Client: The target is the C4-type zinc ribbon domain-containing protein from an Eisenbacteria bacterium, possibly just one domain of it: MNDQLQALVALQDLDLLIREAKDPERATQEEELGFPLGGVDKLERTRERLAKQIDDRLLQLYERMSRRYDRVVVRVEGSVCLGCFMGLPTAATRRVSDSRRVENCENCGRILYRI

The starting antibody Fv, numbered sequentially along each chain, is: VH: EVQLQESGPSLVKPSQTLSLTCSVTGDSVTRVTVSWIRKFPGNKLEYMGYILYFGLTEYHPSLKSRISITRDTSKNQYYLQLNSVTTEDTATYYCASNKRGVWGAGTTVTVSS VL: DIVLTQSPATLSVTPGDSVSLSCRASQSVSDYLHWYQQKSHESPRLLIKYASESMSGIPSRFSGSGSGTDFTLSINSVETEDFGMYFCQQSKADPNTFGGGTKLEIK

Folding the sequences together gives this model.
Amino acid sequence: MNDQLQALVALQDLDLLIREAKDPERATQEEELGFPLGGVDKLERTRERLAKQIDDRLLQLYERMSRRYDRVVVRVEGSVCLGCFMGLPTAATRRVSDSRRVENCENCGRILYRI
Amino acid sequence: EVQLQESGPSLVKPSQTLSLTCSVTGDSVTRVTVSWIRKFPGNKLEYMGYILYFGLTEYHPSLKSRISITRDTSKNQYYLQLNSVTTEDTATYYCASNKRGVWGAGTTVTVSS
Amino acid sequence: DIVLTQSPATLSVTPGDSVSLSCRASQSVSDYLHWYQQKSHESPRLLIKYASESMSGIPSRFSGSGSGTDFTLSINSVETEDFGMYFCQQSKADPNTFGGGTKLEIK
């Protein structure tokens, strides 16, 4: 998995944590959720720095897709997109394995990666 | 509850790399965020950095050029690497968890010729 | 960096005395100020988080107060097991920083 996809997966996990940190019901559960001391302001500054490491076009795609899906960057298992659970064509499955390329699911548009 | 234990060499030569391991055990080992803190001679504490439970790191700016915090989730181990050490890096090193603010026992590292 | 100044550096008391330990920040940290106790040959123990929230299992004689730049750890009726070092830590701004500590010792 290339460095851009690794950064994007981390950004996604950070965004999910920021959303949890902003939930008033979740504030009393911060230790169970993995929050560091310092609250959401610290996490948002970390997000800003991480986002600067990601190519602008890829980041814009991620942010656009985040309005539709909670998880935008998803793994491919065998030939299956784990975002929508539809099968991928053989050619698309091979392209996901090429770590030099960023591929989208032809069905749902999610960004694909393979471990 | 979680328990943390640091391990690694007690003596490192100047210009070498200090490598420490934090082993995490206990009931609640999911979503563990680990911090590294050191205590200098004279009781001064420095917060070196942390690694979030999904792998994202934050480092003290003065250490950023020579520190690395990593993990192996299959082993519940967290690693501190500090490059190009000097005698100023002599300290007791602690790892700490976000789980109830629990710290390990600490490991003393001396940097000397 | 946010500098935390703890005072006094050393506080000599007799068991049964009540004491207050001060921590002052160079700029506002809101309530992102935490208190630790470290006894000889032990690791630090988190006593109070977010200025005034006592950790579970901490004796009720420990309490924290303050916000912004001026914070106090109070110990009502010091017991012999309370002697040791006390540190404040801020988590408002990166990097996290600690105060220089207050040593609570027997008179």

Consultant: Every structure and binding outcome here is computed, not measured.

Client: Does VL P95A compromise recognition of the target?

Consultant: No, predicted recognition improves. Neither proline nor alanine makes a steady contact at this CDR-L3 position, but its neighbours change. VL D94 switches its salt bridge from target K42 to R45, and the VL A93 backbone gains a hydrogen bond to K42. VL K49 also packs against target L37. Removing the rigid proline may let the loop settle more favorably. This mutant becomes the running best.

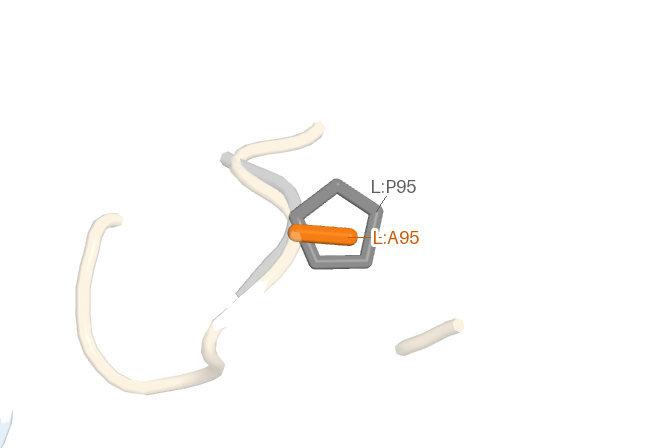
VL P95A, with no target residue near enough to draw; close-ups show old side chains in gray, new ones in orange and target residues in blue. The close-ups each come from a single predicted structure, whose polar contacts are dashed; the text follows the consensus of the predictions, so the two can differ.

Client: Is the interaction likely to be reinforced by VH F54L/N98Y?

Consultant: No, it is likely undermined severely. In the running best, VH F54 in CDR-H2 rests on the target helix at D13, L14 and L17. VH N98 in CDR-H3 hydrogen-bonds to the backbone of target E31 and lies against G34. Leucine offers less surface, and tyrosine may be too bulky to replace the amide, but the mutant has no reliable pose to show which matters.

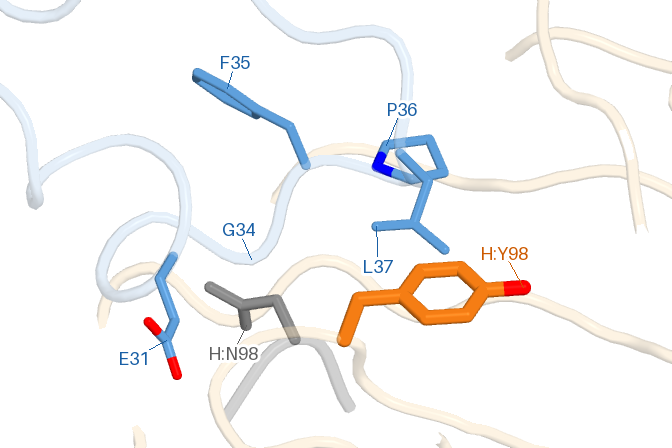
VH N98Y with target E31, G34, F35, P36 and L37.

Client: Is VH Y53R with VL S91N likely to be harmful to binding?

Consultant: Yes, likely very harmful. VH Y53 in CDR-H2 packs against target L17 and G34. VL S91 in CDR-L3 touches target L37 and hydrogen-bonds with the G38 backbone and K42. The substitutions put a charge on a nonpolar patch and a larger group beside the target's loop. Either could interfere, though the modelled complex is too uncertain to tell.

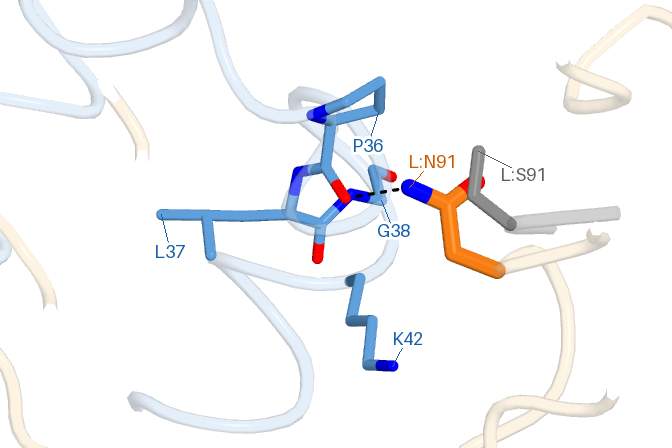
VL S91N with target P36, L37, G38 and K42.

Client: What happens to binding in the VL M55L mutant?

Consultant: It likely stays put. VL M55 in CDR-L2 only grazes target E31, and leucine makes no lasting contact, so there seems little to gain or lose. The running best keeps methionine.

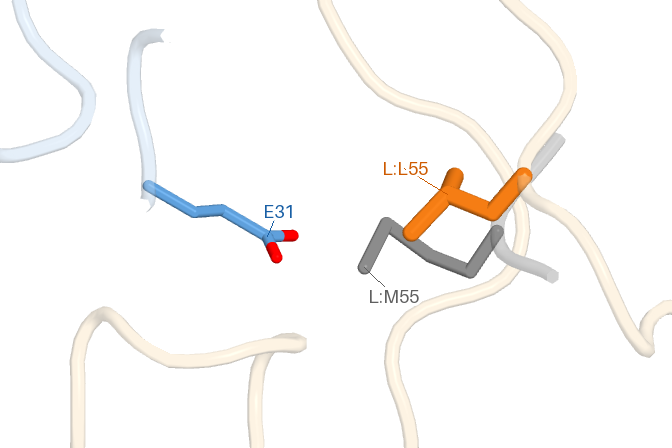
VL M55L with target E31.

Client: Evaluate VH Y53S: better binder, worse binder, or equivalent?

Consultant: A much worse binder, by prediction. Serine loses the ring's packing on target L17 and G34. VH R31 also loses its packing and hydrogen bond at target L33, and VH N98 its bond to the E31 backbone. The tyrosine therefore appears both to cover a nonpolar patch and to steady the contacts around it.

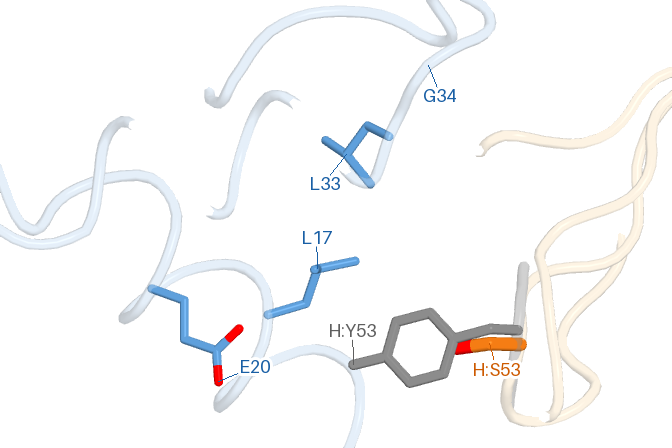
VH Y53S with target L17, E20, L33 and G34.

Client: Does VH L52N/F54M compromise recognition?

Consultant: Yes, predicted recognition is badly compromised, and no dependable binding geometry emerges. VH L52 in CDR-H2 normally packs on target P36, a nonpolar ring poorly suited to asparagine. Methionine stays hydrophobic but lacks the flat face that VH F54 presents to the helix. Either change, or both, could be responsible.

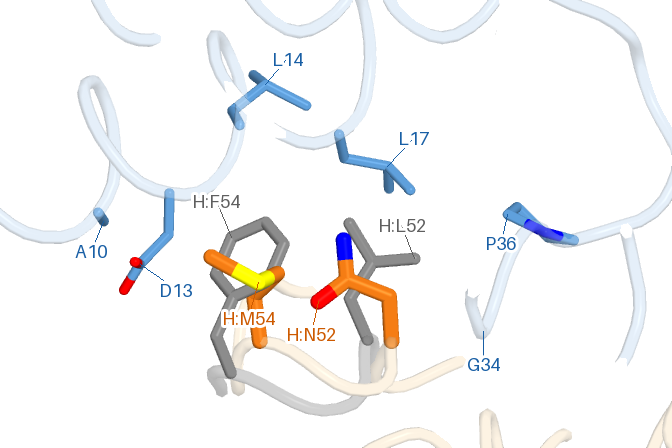
VH L52N/F54M laid onto the earlier design's pose, with target A10, D13, L14, L17, G34 and P36.

Client: Is the interaction likely to be reinforced by VH R31Y with VL Y50W?

Consultant: No, it is likely undermined. VH R31 in CDR-H1 forms a salt bridge with target E20 and holds L33, while tyrosine there makes no steady contact. VL Y50 in CDR-L2 hydrogen-bonds to target E30 and packs on L37, while tryptophan merely brushes E31. VH K99 and R100 lose their bonds to target E31, and VL K49 leaves L37. VL S91 gains a bond to the L37 backbone, apparently too little to replace the charge and hydroxyl that suit the two glutamates.

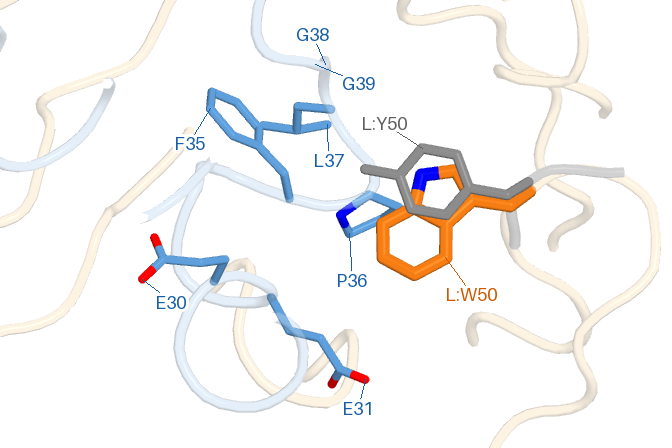
VL Y50W with target E30, E31, F35, P36, L37, G38 and G39.

Client: Is VH F54T likely to be harmful to binding?

Consultant: Yes, likely very harmful. Threonine still touches target D13 but no longer reaches L14 or L17, and a new contact between VH L56 and target A10 does not compensate. This substitution comes alone, so it points to the phenylalanine's coverage of those leucines as a key contribution.

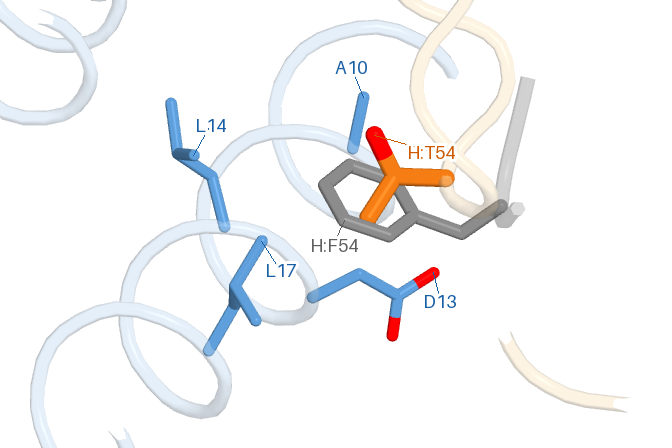
VH F54T with target A10, D13, L14 and L17.

Client: What happens to binding with VH Y53D and VL Y32R?

Consultant: It likely goes down. Aspartate gives up the packing on target L17 and G34. In CDR-L1, arginine replaces the tyrosine's packing on target G38 and G39 with a hydrogen bond to the G38 backbone and a salt bridge to D41. The pose shifts, and VH N98 meets target F35, but VH R31 releases L33 and VH L52 releases P36. The lost ring at VH 53 is a plausible cause, given the serine mutant, though the arginine's own effect is unresolved.

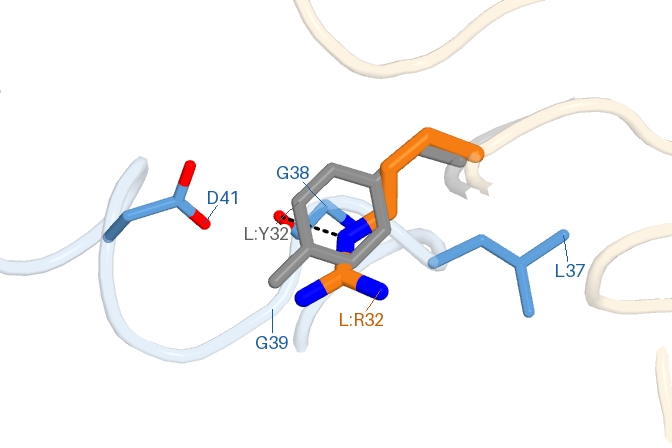
VL Y32R with target L37, G38, G39 and D41.

Client: Evaluate VH Y50D with VL Y32T: better, worse, or equivalent?

Consultant: The prediction is a far worse binder. VH Y50 in CDR-H2 packs on target P36, whereas aspartate pairs with K42, which also gains a hydrogen bond from VH Y47. Threonine loses the packing on target G38 and G39 and scarcely reaches D41. The binder shifts, with VH R31 and T33 losing their bonds to the target backbone at L33 and G34. A new salt bridge seems a poor exchange for that fit.

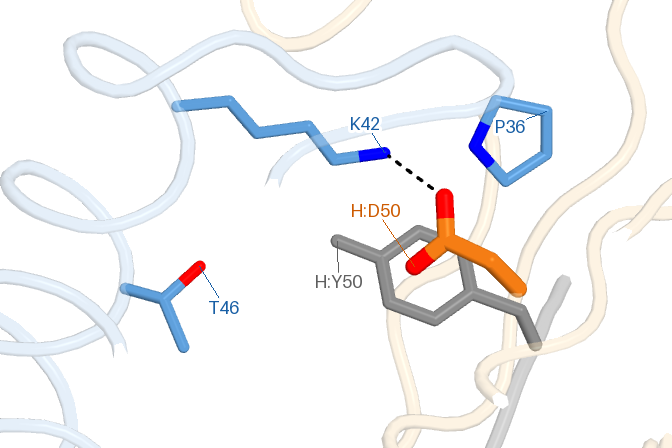
VH Y50D with target P36, K42 and T46.

Client: Does VH Y53F/E58R compromise recognition?

Consultant: Yes, severely in the prediction, which finds no trustworthy pose. VH E58 in CDR-H2 hydrogen-bonds to target T46 and forms a salt bridge with R49, so arginine would bring like charges together. Phenylalanine keeps the ring at VH 53 and drops only the hydroxyl. The charge reversal is the likelier culprit, but this pair cannot show that phenylalanine is tolerated.

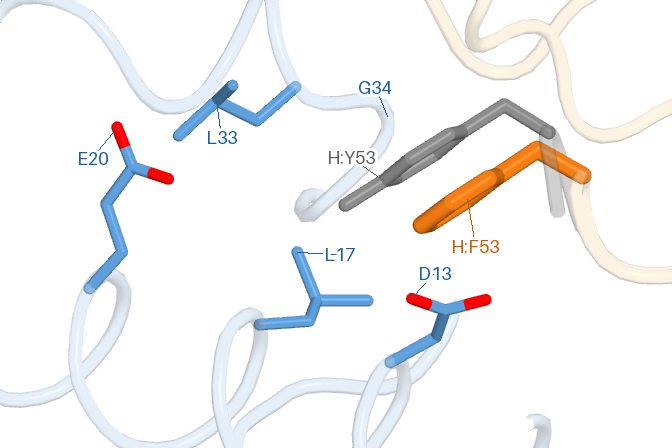
VH Y53F with target D13, L17, E20, L33 and G34.

Client: Is the interaction likely to be reinforced by VH R100K with VL S91R?

Consultant: No, it is likely weakened. VH R100 in CDR-H3 bonds to target E31 through its own backbone, and lysine preserves that. Arginine at VL 91 still touches target L37 but trades the bonds to G38 and K42 for one to the P36 backbone. VL Y32 gains a bond to target D41, while VL K92 loses its salt bridge there and VL A93 loses K42. The long side chain may disturb CDR-L3, although its effect is not isolated.

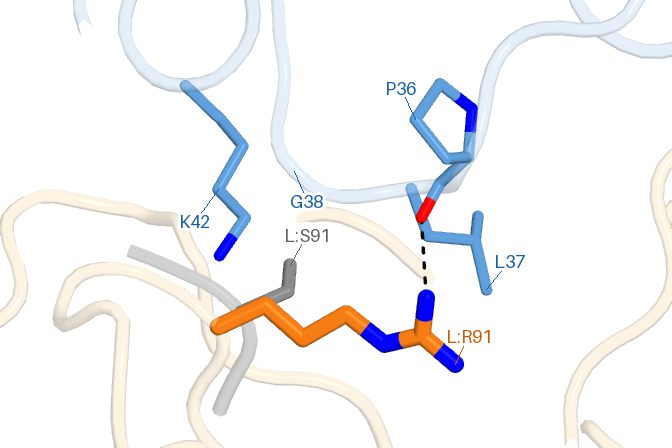
VL S91R with target P36, L37, G38 and K42.

Client: Is VH Y50N likely to be harmful to binding?

Consultant: Yes, likely very harmful. Asparagine loses the packing on target P36 and the pose moves, pulling VH R31 off target L33 and VH Y53 off G34. New polar links, from VH E58 to target K42 and VL Y32 to D41, do not make up for it. As in the aspartate mutant, losing the ring against the proline seems to unseat the binder.

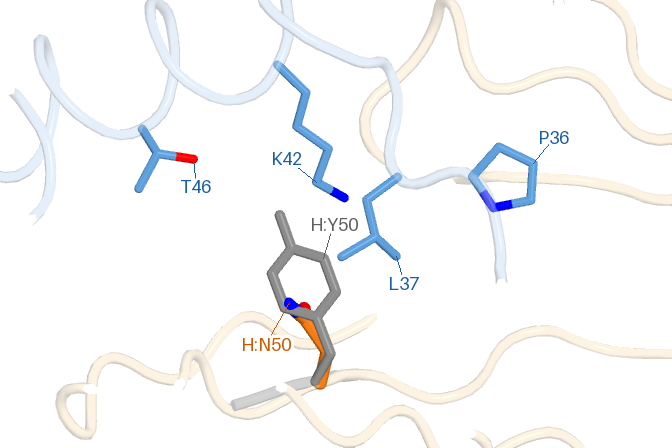
VH Y50N with target P36, L37, K42 and T46.

Client: What happens to binding in the VH F54Y mutant?

Consultant: It likely goes down sharply. Only a hydroxyl is added to the ring that lies on target D13, L14 and L17, yet the complex can no longer be modelled with confidence. No contacts are available to explain this. Together with the leucine, methionine and threonine mutants, it suggests a site demanding in both shape and polarity.

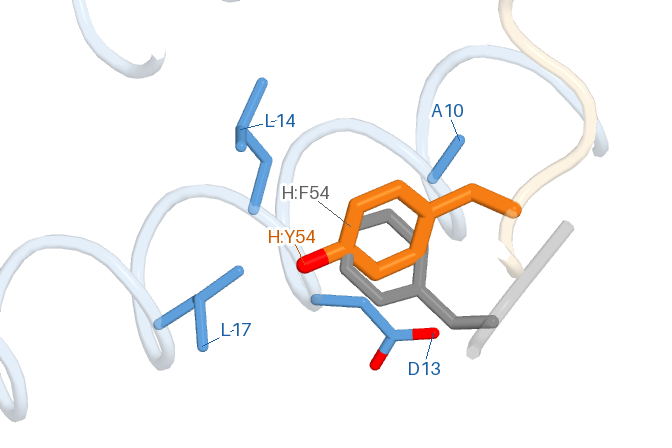
VH F54Y with target A10, D13, L14 and L17.

Client: Evaluate VH G101Y with VL Y32K: better, worse, or equivalent?

Consultant: A better binder, as predicted. VH G101 in CDR-H3 makes no steady contact, whereas tyrosine packs against target E31 and L37. Lysine at VL 32 gives up the packing on target G38 and G39 and only skims G38, while VL Y50 gains a bond to the G39 backbone. VH L52 moves from target P36 to F35, VH E58 loses its bond to T46, and VL K92 its salt bridge to D41. The added ring plausibly drives the gain by covering unused surface, but neither substitution appears alone. Both are carried forward.

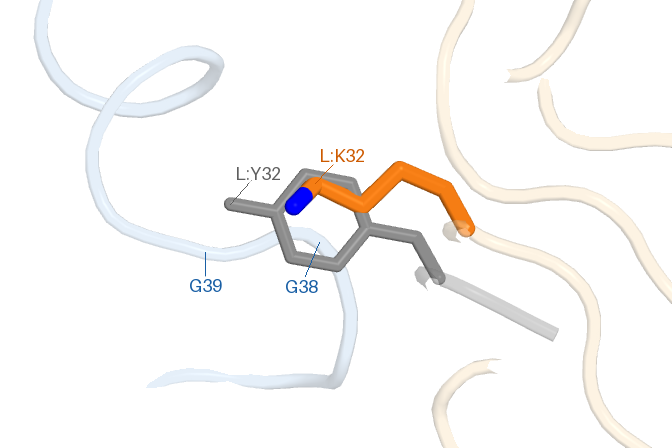
VL Y32K with target G38 and G39.

Client: Which design is best overall?

Consultant: The one combining VH G101Y with VL Y32K/P95A, which has a confidently modelled interface and is predicted to bind far better than the start.

Its sequence is: VH: EVQLQESGPSLVKPSQTLSLTCSVTGDSVTRVTVSWIRKFPGNKLEYMGYILYFGLTEYHPSLKSRISITRDTSKNQYYLQLNSVTTEDTATYYCASNKRYVWGAGTTVTVSS VL: DIVLTQSPATLSVTPGDSVSLSCRASQSVSDKLHWYQQKSHESPRLLIKYASESMSGIPSRFSGSGSGTDFTLSINSVETEDFGMYFCQQSKADANTFGGGTKLEIK

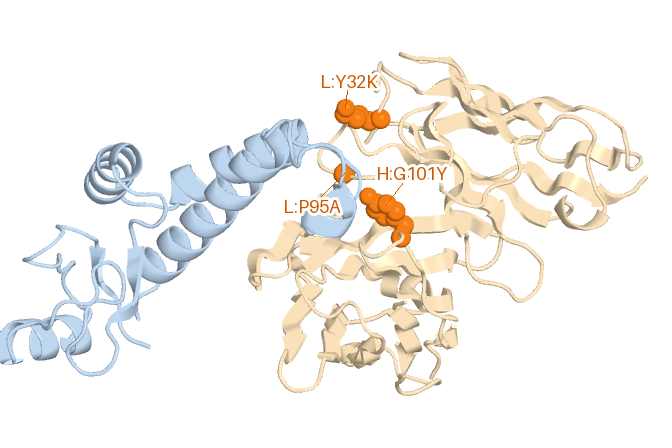
The final complex, with the target pale blue, the binder pale orange and side chains that differ from the start as orange spheres.

Client: What does this target want from a binder?

Consultant: The predictions favor aromatic cover for the target's loop from G34 to G39 and the nearby helix. The clearest needs are phenylalanine at VH 54 against target L14, tyrosine at VH 53 against L17 and G34, and tyrosine at VH 50 against P36. The best design also surrounds target L37 with VH Y101 and VL Y50.

Around that core, they favor matched polar partners, though the evidence comes from paired substitutions: VH R31 for target E20, VH E58 for R49, VH N98 for the E31 backbone, and the VL Y50 hydroxyl for E30. In CDR-L3, they favor a small residue at VL 91 and alanine over proline at VL 95, with VL D94 reaching target R45 and R49.

They argue against replacing the CDR-H2 rings with small or charged residues, adding a hydroxyl at VH 54, placing positive charge opposite target R49, or giving up close packing for an extra salt bridge.